Scientist: The target is YezC, an uncharacterized HTH-type transcriptional regulator from Bacillus subtilis.

Target sequence: MDDTDLQILSHLQRNGRLTMVELGKLVGLSSPSAAERVRKLEDKGVITGYSANICYEKLNKHVTAFILMEPKSCKHYAAFATSHPDVAENHRITGMYSYVTKVVTESVHTLEDFIDTSMAHGKPTTLVVLSSSSCHPAF

Starting binder: GVDFDKFIKRLRELLEKKEDKYEVTMDVYRLRYTGNYSIMIYLDPKDDDDDDDEDSLSFVFHFKKDVSEEELEEAFEKVVKELKQ

Modelled complex:
């Protein structure tokens, strides 16, 4: 993996809908050469997929929270969290808690409903997100 | 409209047939603010000496308060299908 590949990843991370002509101009390659490099990064599993960034407020989802969970059963909580429509992410972690679960939901009332059902699985600690910043880590 | 209690009864009857091999947990919630339903079913093998695969089964359903009979029937059939494997 060279500097050109890292530039390709950086540009695609910011805009996954770049054409190969556009990408090539940004990294100093012809369109066919850019396409070949992207294909190789996909084949190697460096690029695992593409997705849209979504404005959840426009989907009537106004509350984001992180739930730190001490579960009665890790297996049961994992099944609950991965099936719940308001769960955006579920991570098994080390330390005092076994999971951190990102919930994106309509309101504080629907958040309370989530918390109430999660209490069947253990002891949740809820951290309501007040604001967020986007970051781009270096490769 | 939709008879949710009848659906729950059908599920319980289906799951009772598996209590010989599994420790079965079924939690049913009607949520205070939304009126939505959450149903959590866990089947955990009772013993290590079971000849079957040791993997647990789980079924977790989240229905809106206005869930249709078609949605409930689809959920029931999913449980039936997975339990026959």

Colleague: All structures and binding outcomes here are computed predictions, not laboratory measurements.

Scientist: The first step is R32K, in a binder loop where the arginine forms a salt bridge with the target's E112. What happens?

Colleague: It ranks about level with the start, so R32 stays. The lysine only grazes the target's E112 and D113, which suggests that the salt bridge contributes little.

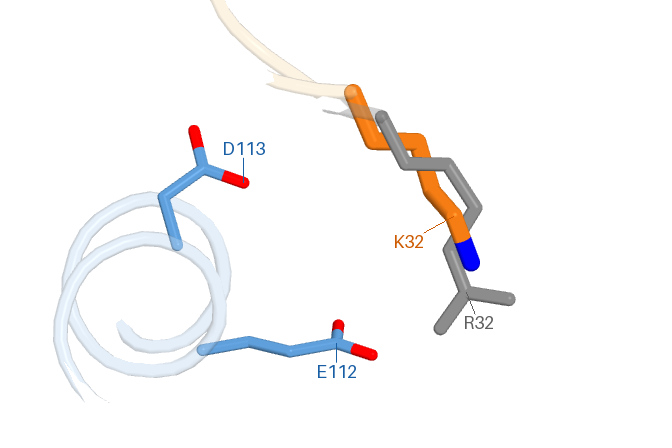
R32K beside target E112 and D113, with the old side chain gray, the new one orange and target residues blue. Here and below, any dashes link polar atoms that lie close in one sampled model; some don't hold up in repeat predictions, and the text doesn't count them.

Scientist: L31, on the binder's first strand, rests against the target's D113 and T117. What about L31N?

Colleague: That swap is predicted to weaken binding and is dropped. The binder can no longer be placed reliably on the target, so there are no contacts to explain the loss.

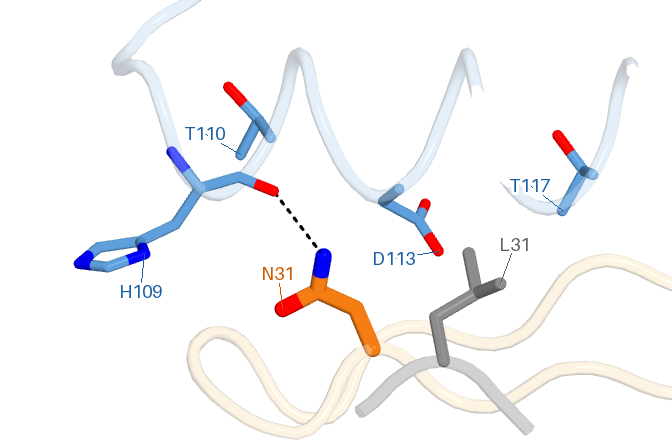
L31N with target H109, T110, D113 and T117.

Scientist: On the binder's third strand, S58 just brushes the target's A79. How does S58A fare?

Colleague: It is predicted to be harmless, but brings no gain and is not kept. Alanine makes the same faint contact, so the serine hydroxyl probably does little for binding.

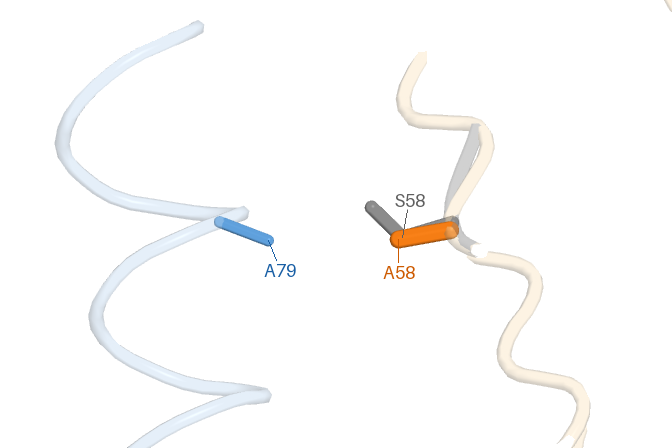
S58A beside target A79.

Scientist: Next come L31H and Y33T together. Binder L31 touches the target's D113 and T117. Binder Y33, in a loop, lies against target H109, E112 and D113, with a hydrogen bond to E112 and a backbone hydrogen bond to D113.

Colleague: The pair scores slightly above the start and becomes the working design. H31 keeps the leucine's partners, while T33 retains only target H109. Binder T34 now leans on target H109 and D113, and binder R32 loses its salt bridge. Histidine may suit this polar patch better than leucine, but this step alone cannot assign the credit.

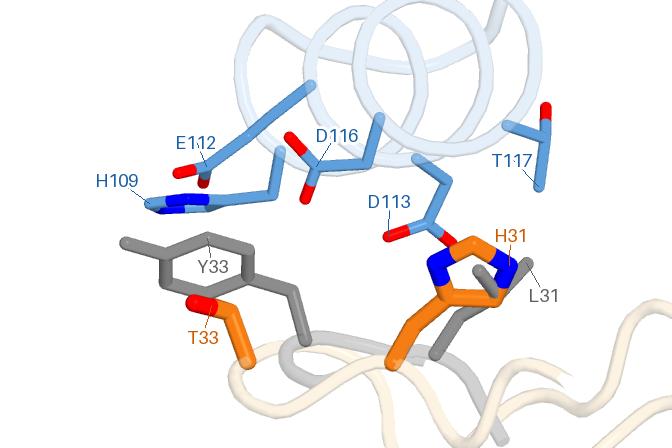
L31H and Y33T with target H109, E112, D113, D116 and T117.

Scientist: Binder T33 now touches the target's H109. What if T33Y puts the tyrosine back?

Colleague: The ranking hardly moves, and T33 stays. Tyrosine touches H109 and regains the backbone hydrogen bond to target D113, and binder R32 recovers its salt bridge. Since either residue serves here, H31 is the likelier source of the previous gain, small as it is.

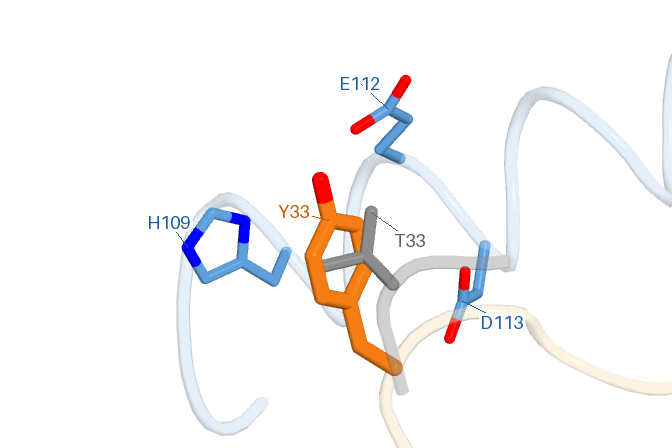
T33Y with target H109, E112 and D113.

Scientist: In the same binder loop, T34 contacts the target's H109 and hydrogen-bonds to its D113. What does T34Y do?

Colleague: It scores about the same as the working design, which keeps T34. The tyrosine reaches other target residues, hydrogen-bonding to E106 and touching T110. Contacts also shift elsewhere, and the gains may offset the losses.

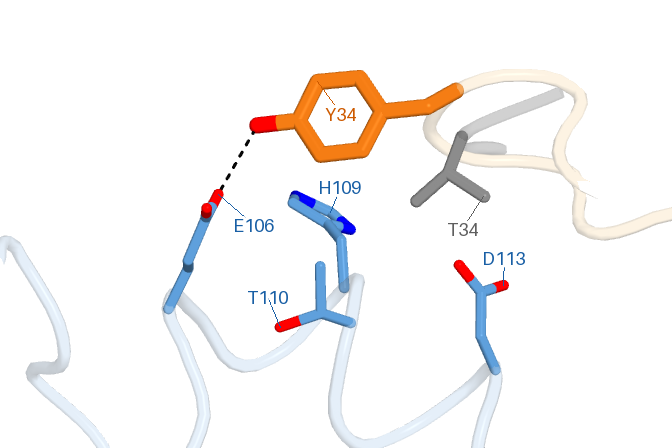
T34Y with target E106, H109, T110 and D113.

Scientist: M40, on the binder's second strand, sits against the target's F80, T117 and H121. How about M40L?

Colleague: This is predicted to bind better, and L40 joins the working design. Of those partners, leucine keeps only F80, so broader contact is not the explanation. A branched, less flexible hydrophobic side chain may fit against the aromatic ring while giving up less freedom of movement.

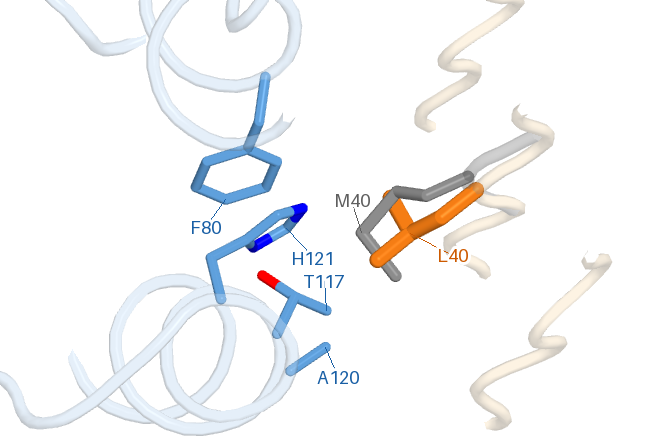
M40L with target F80, T117, A120 and H121.

Scientist: H62, on the binder's third strand, touches the target's H84 and P85. What comes of H62F?

Colleague: The swap is predicted to strengthen binding and is carried forward. Phenylalanine keeps both neighbours and adds target F80 and S83. Binder V60 also meets target S83, and binder S38 meets target T117. The larger, nonpolar ring probably covers this partly hydrophobic patch more fully, joining binder L40 and V60 around F80.

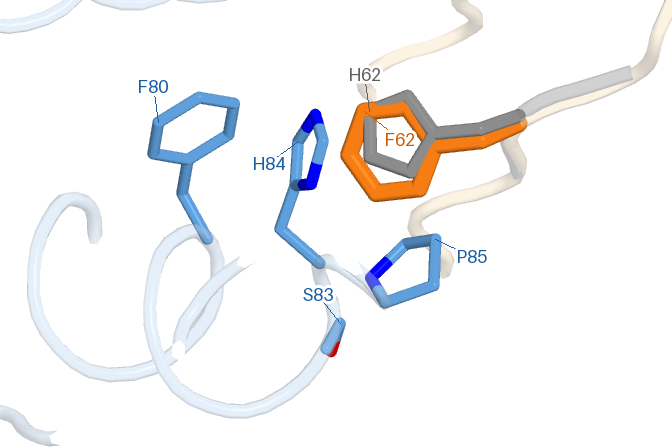
H62F with target F80, S83, H84 and P85.

Scientist: Binder S56, in a loop, hydrogen-bonds to the target's K75. And S56Y?

Colleague: Predicted binding is essentially unchanged, so serine stays. The tyrosine lies against target K75 and H76 without that hydrogen bond, apparently an even trade.

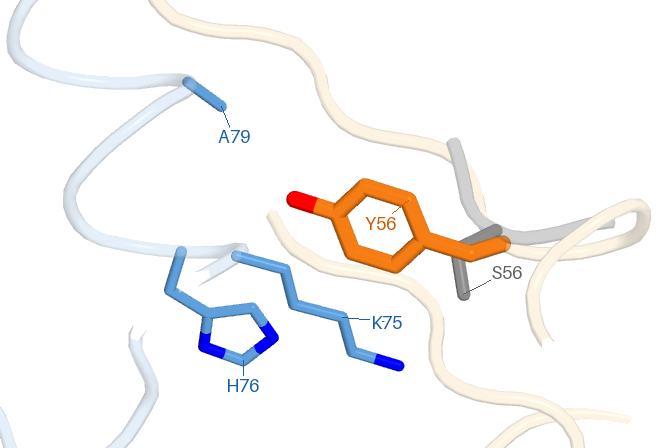
S56Y with target K75, H76 and A79.

Scientist: The next step combines Y29E and D48I. Y29, on the binder's first strand, touches the target's T117, while D48, in a binder loop, has no lasting contact with the target.

Colleague: Together they rank far worse, and neither is kept. E29 puts a negative charge near the target's D116, while I48 still has no stable partner. The salt bridge from binder D44 to target K75 also disappears. Repulsion from the acidic helix is a plausible cause, although the swaps are not separated.

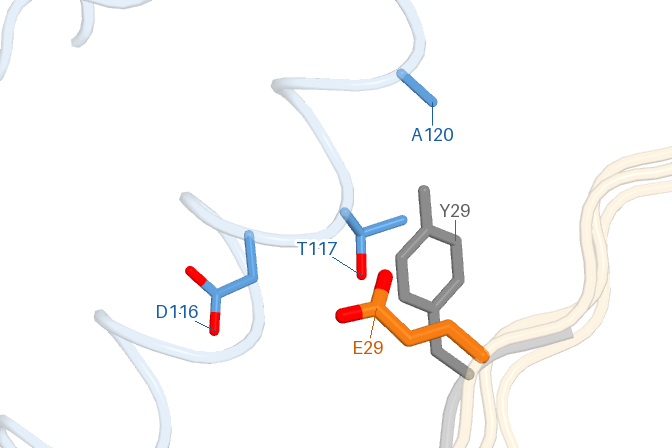
Y29E with target D116, T117 and A120.

Scientist: In the working design, binder H31 rests on the target's D113. What does H31D give?

Colleague: It is predicted to bind far worse, so histidine stays. No dependable bound arrangement emerges. My inference is that a carboxylate is unwelcome beside target D113 and D116, which are negative too.

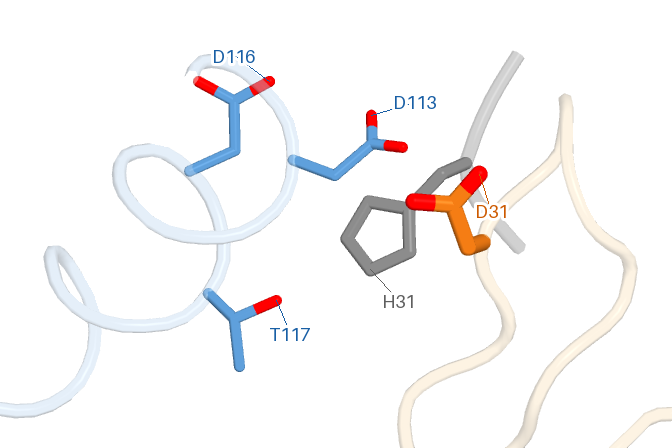
H31D with target D113, D116 and T117.

Scientist: N36, on the binder's second strand, skims the target's T110 and D113. What about N36H?

Colleague: It ranks alongside the working design and is not adopted. The histidine is just as peripheral, which may explain the indifference. Elsewhere, binder H31 gains a hydrogen bond to D113, and binder S38 leaves target T117.

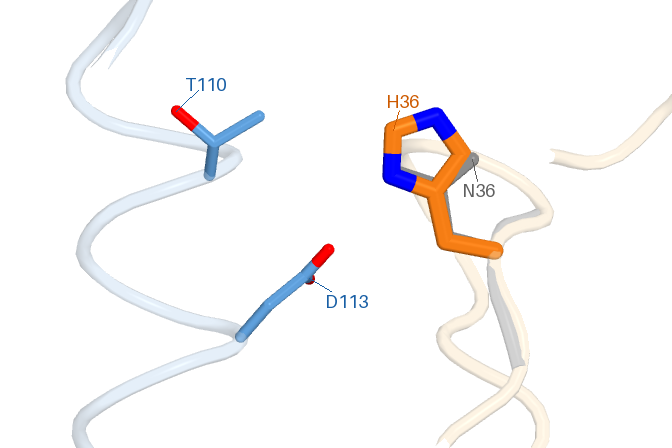
N36H beside target T110 and D113.

Scientist: Back at binder H31, against the target's D113, how does H31N do?

Colleague: It scores far below the working design and is discarded. Asparagine still touches D113 and even hydrogen-bonds to it, but the binder's T33 and T34 lose target H109, and T34 also loses target T110. The histidine ring may help position that loop. An added hydrogen bond does not by itself improve a design.

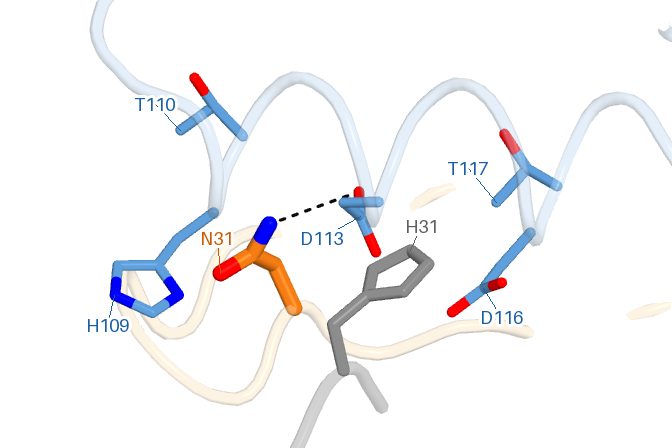
H31N with target H109, T110, D113, D116 and T117.

Scientist: Now take Y29I with L72I. Binder Y29 contacts the target's T117, and L72, in the binder's second helix, has no consistent target partner.

Colleague: This pair is predicted to be harmful, so the working design stands. I29 still reaches T117, and I72 stays out of steady contact. Some polar contacts appear, but binder S38 loses T117, binder T34 loses target T110 and binder L40 loses target F80. The binder may sit less snugly, and either swap could be responsible.

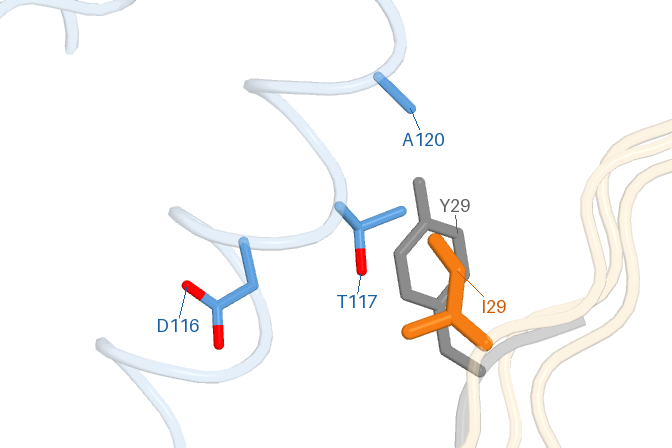
Y29I with target D116, T117 and A120.

Scientist: What about H31R with F62Y? Binder H31 touches the target's D113, and binder F62 covers target F80, S83, H84 and P85.

Colleague: The combination ranks far worse and is set aside. Its placement on the target is too uncertain to read contacts from. Arginine might be too long despite its complementary charge, or the tyrosine hydroxyl might be awkward to bury, but neither can be singled out.

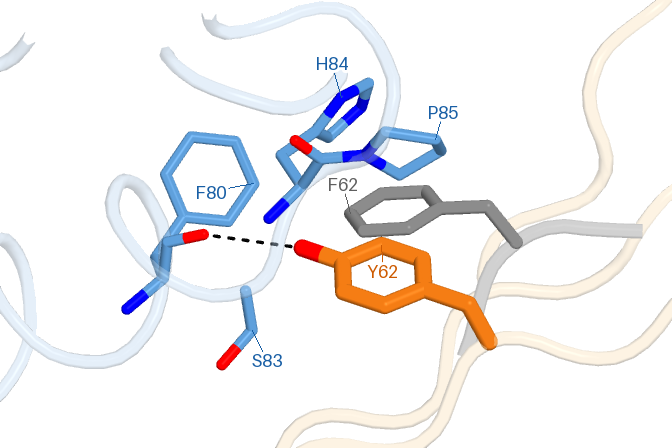
F62Y with target F80, S83, H84 and P85.

Scientist: Y29L and H31L both change the binder's first strand, where Y29 meets target T117 and H31 meets target D113. What is the result?

Colleague: They are predicted to weaken binding greatly, and both are dropped. L29 makes only glancing contact with target D116 and T117, while L31 lies against D113 and T117. Binder T34 loses target H109 and T110. Flat rings with polar groups may suit this helix better than leucines do, though the blame cannot be divided here.

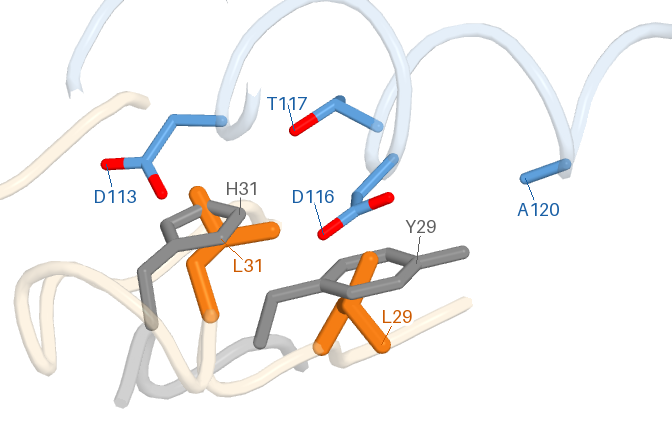
Y29L and H31L with target D113, D116, T117 and A120.

Scientist: On the binder's second strand, Y42 nestles against the target's H76 and H121, hydrogen-bonding to H121 and the H76 backbone. Binder D44 forms a salt bridge with target K75 and a hydrogen bond with H76. What do Y42G and D44N do together?

Colleague: That design scores far below the working design and is not kept. It has no trustworthy bound structure. Glycine removes the ring and hydroxyl and tends to destabilize strands, while asparagine removes the charge that pairs with K75. Any of these could contribute.

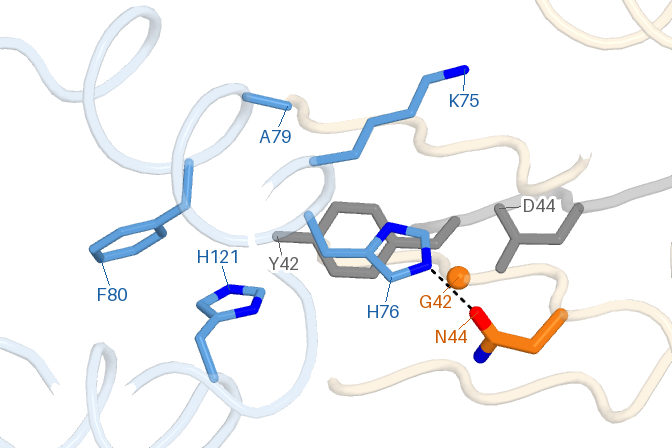
Y42G and D44N with target K75, H76, A79, F80 and H121.

Scientist: And H31L alone, replacing the binder histidine that rests on the target's D113?

Colleague: It is predicted to bind far worse, so H31 remains. Leucine still touches D113, but binder Y29 shifts from target T117 to A120, and binder T34 loses target T110. Histidine may offer a combination of shape and polarity that leucine and asparagine lack. The loss is much larger than the slight gain when H31 first arrives, so its value may depend on the other swaps. The contacts do not fully explain that difference.

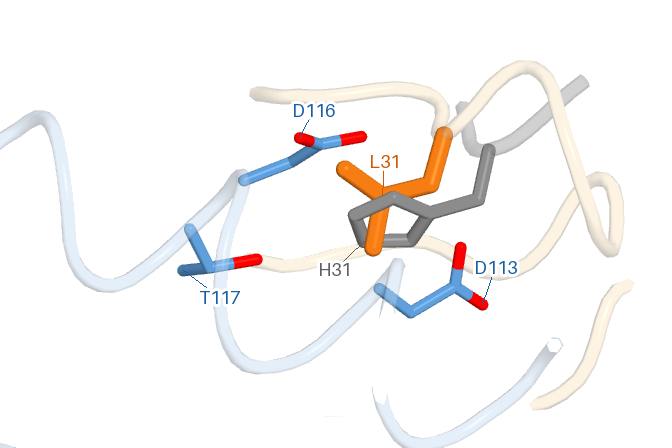
H31L with target D113, D116 and T117.

Scientist: Which design comes out best overall?

Colleague: The one carrying L31H, Y33T, M40L and H62F. It ranks far better than the start, and its interface is predicted with moderate confidence.

Final binder: GVDFDKFIKRLRELLEKKEDKYEVTMDVYRHRTTGNYSILIYLDPKDDDDDDDEDSLSFVFFFKKDVSEEELEEAFEKVVKELKQ

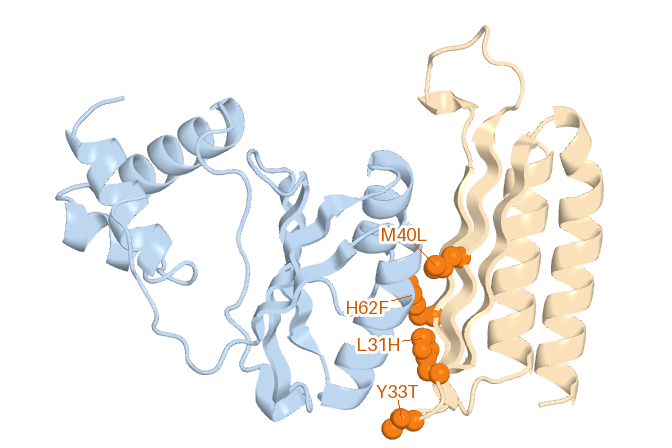
The whole final complex, with the target pale blue, the binder pale orange and side chains that differ from the start as orange spheres.

Scientist: So what does this target want from a binder?

Colleague: The predictions favor hydrophobic side chains around the target's F80. Leucine at binder position 40 and phenylalanine at 62 each help as single swaps, with binder V60 alongside. Against the target's acidic D113, they favor histidine at binder position 31, where aspartate, asparagine and leucine all rank far worse.

They also favor keeping binder Y29 against target T117, binder Y42 against target H76 and H121, and the negative binder D44 beside target K75, although that evidence comes only from paired swaps. Binder positions 32, 33, 34, 36, 56 and 58 tolerate the alternatives tried, with no clear benefit.

The changes to avoid, on these predictions, are placing acidic side chains near target D113 and D116, replacing binder H31, and stripping the ring and charge from binder positions 42 and 44 together. Close fit around F80 and along the acidic helix appears to matter more than an extra hydrogen bond or salt bridge to target E112.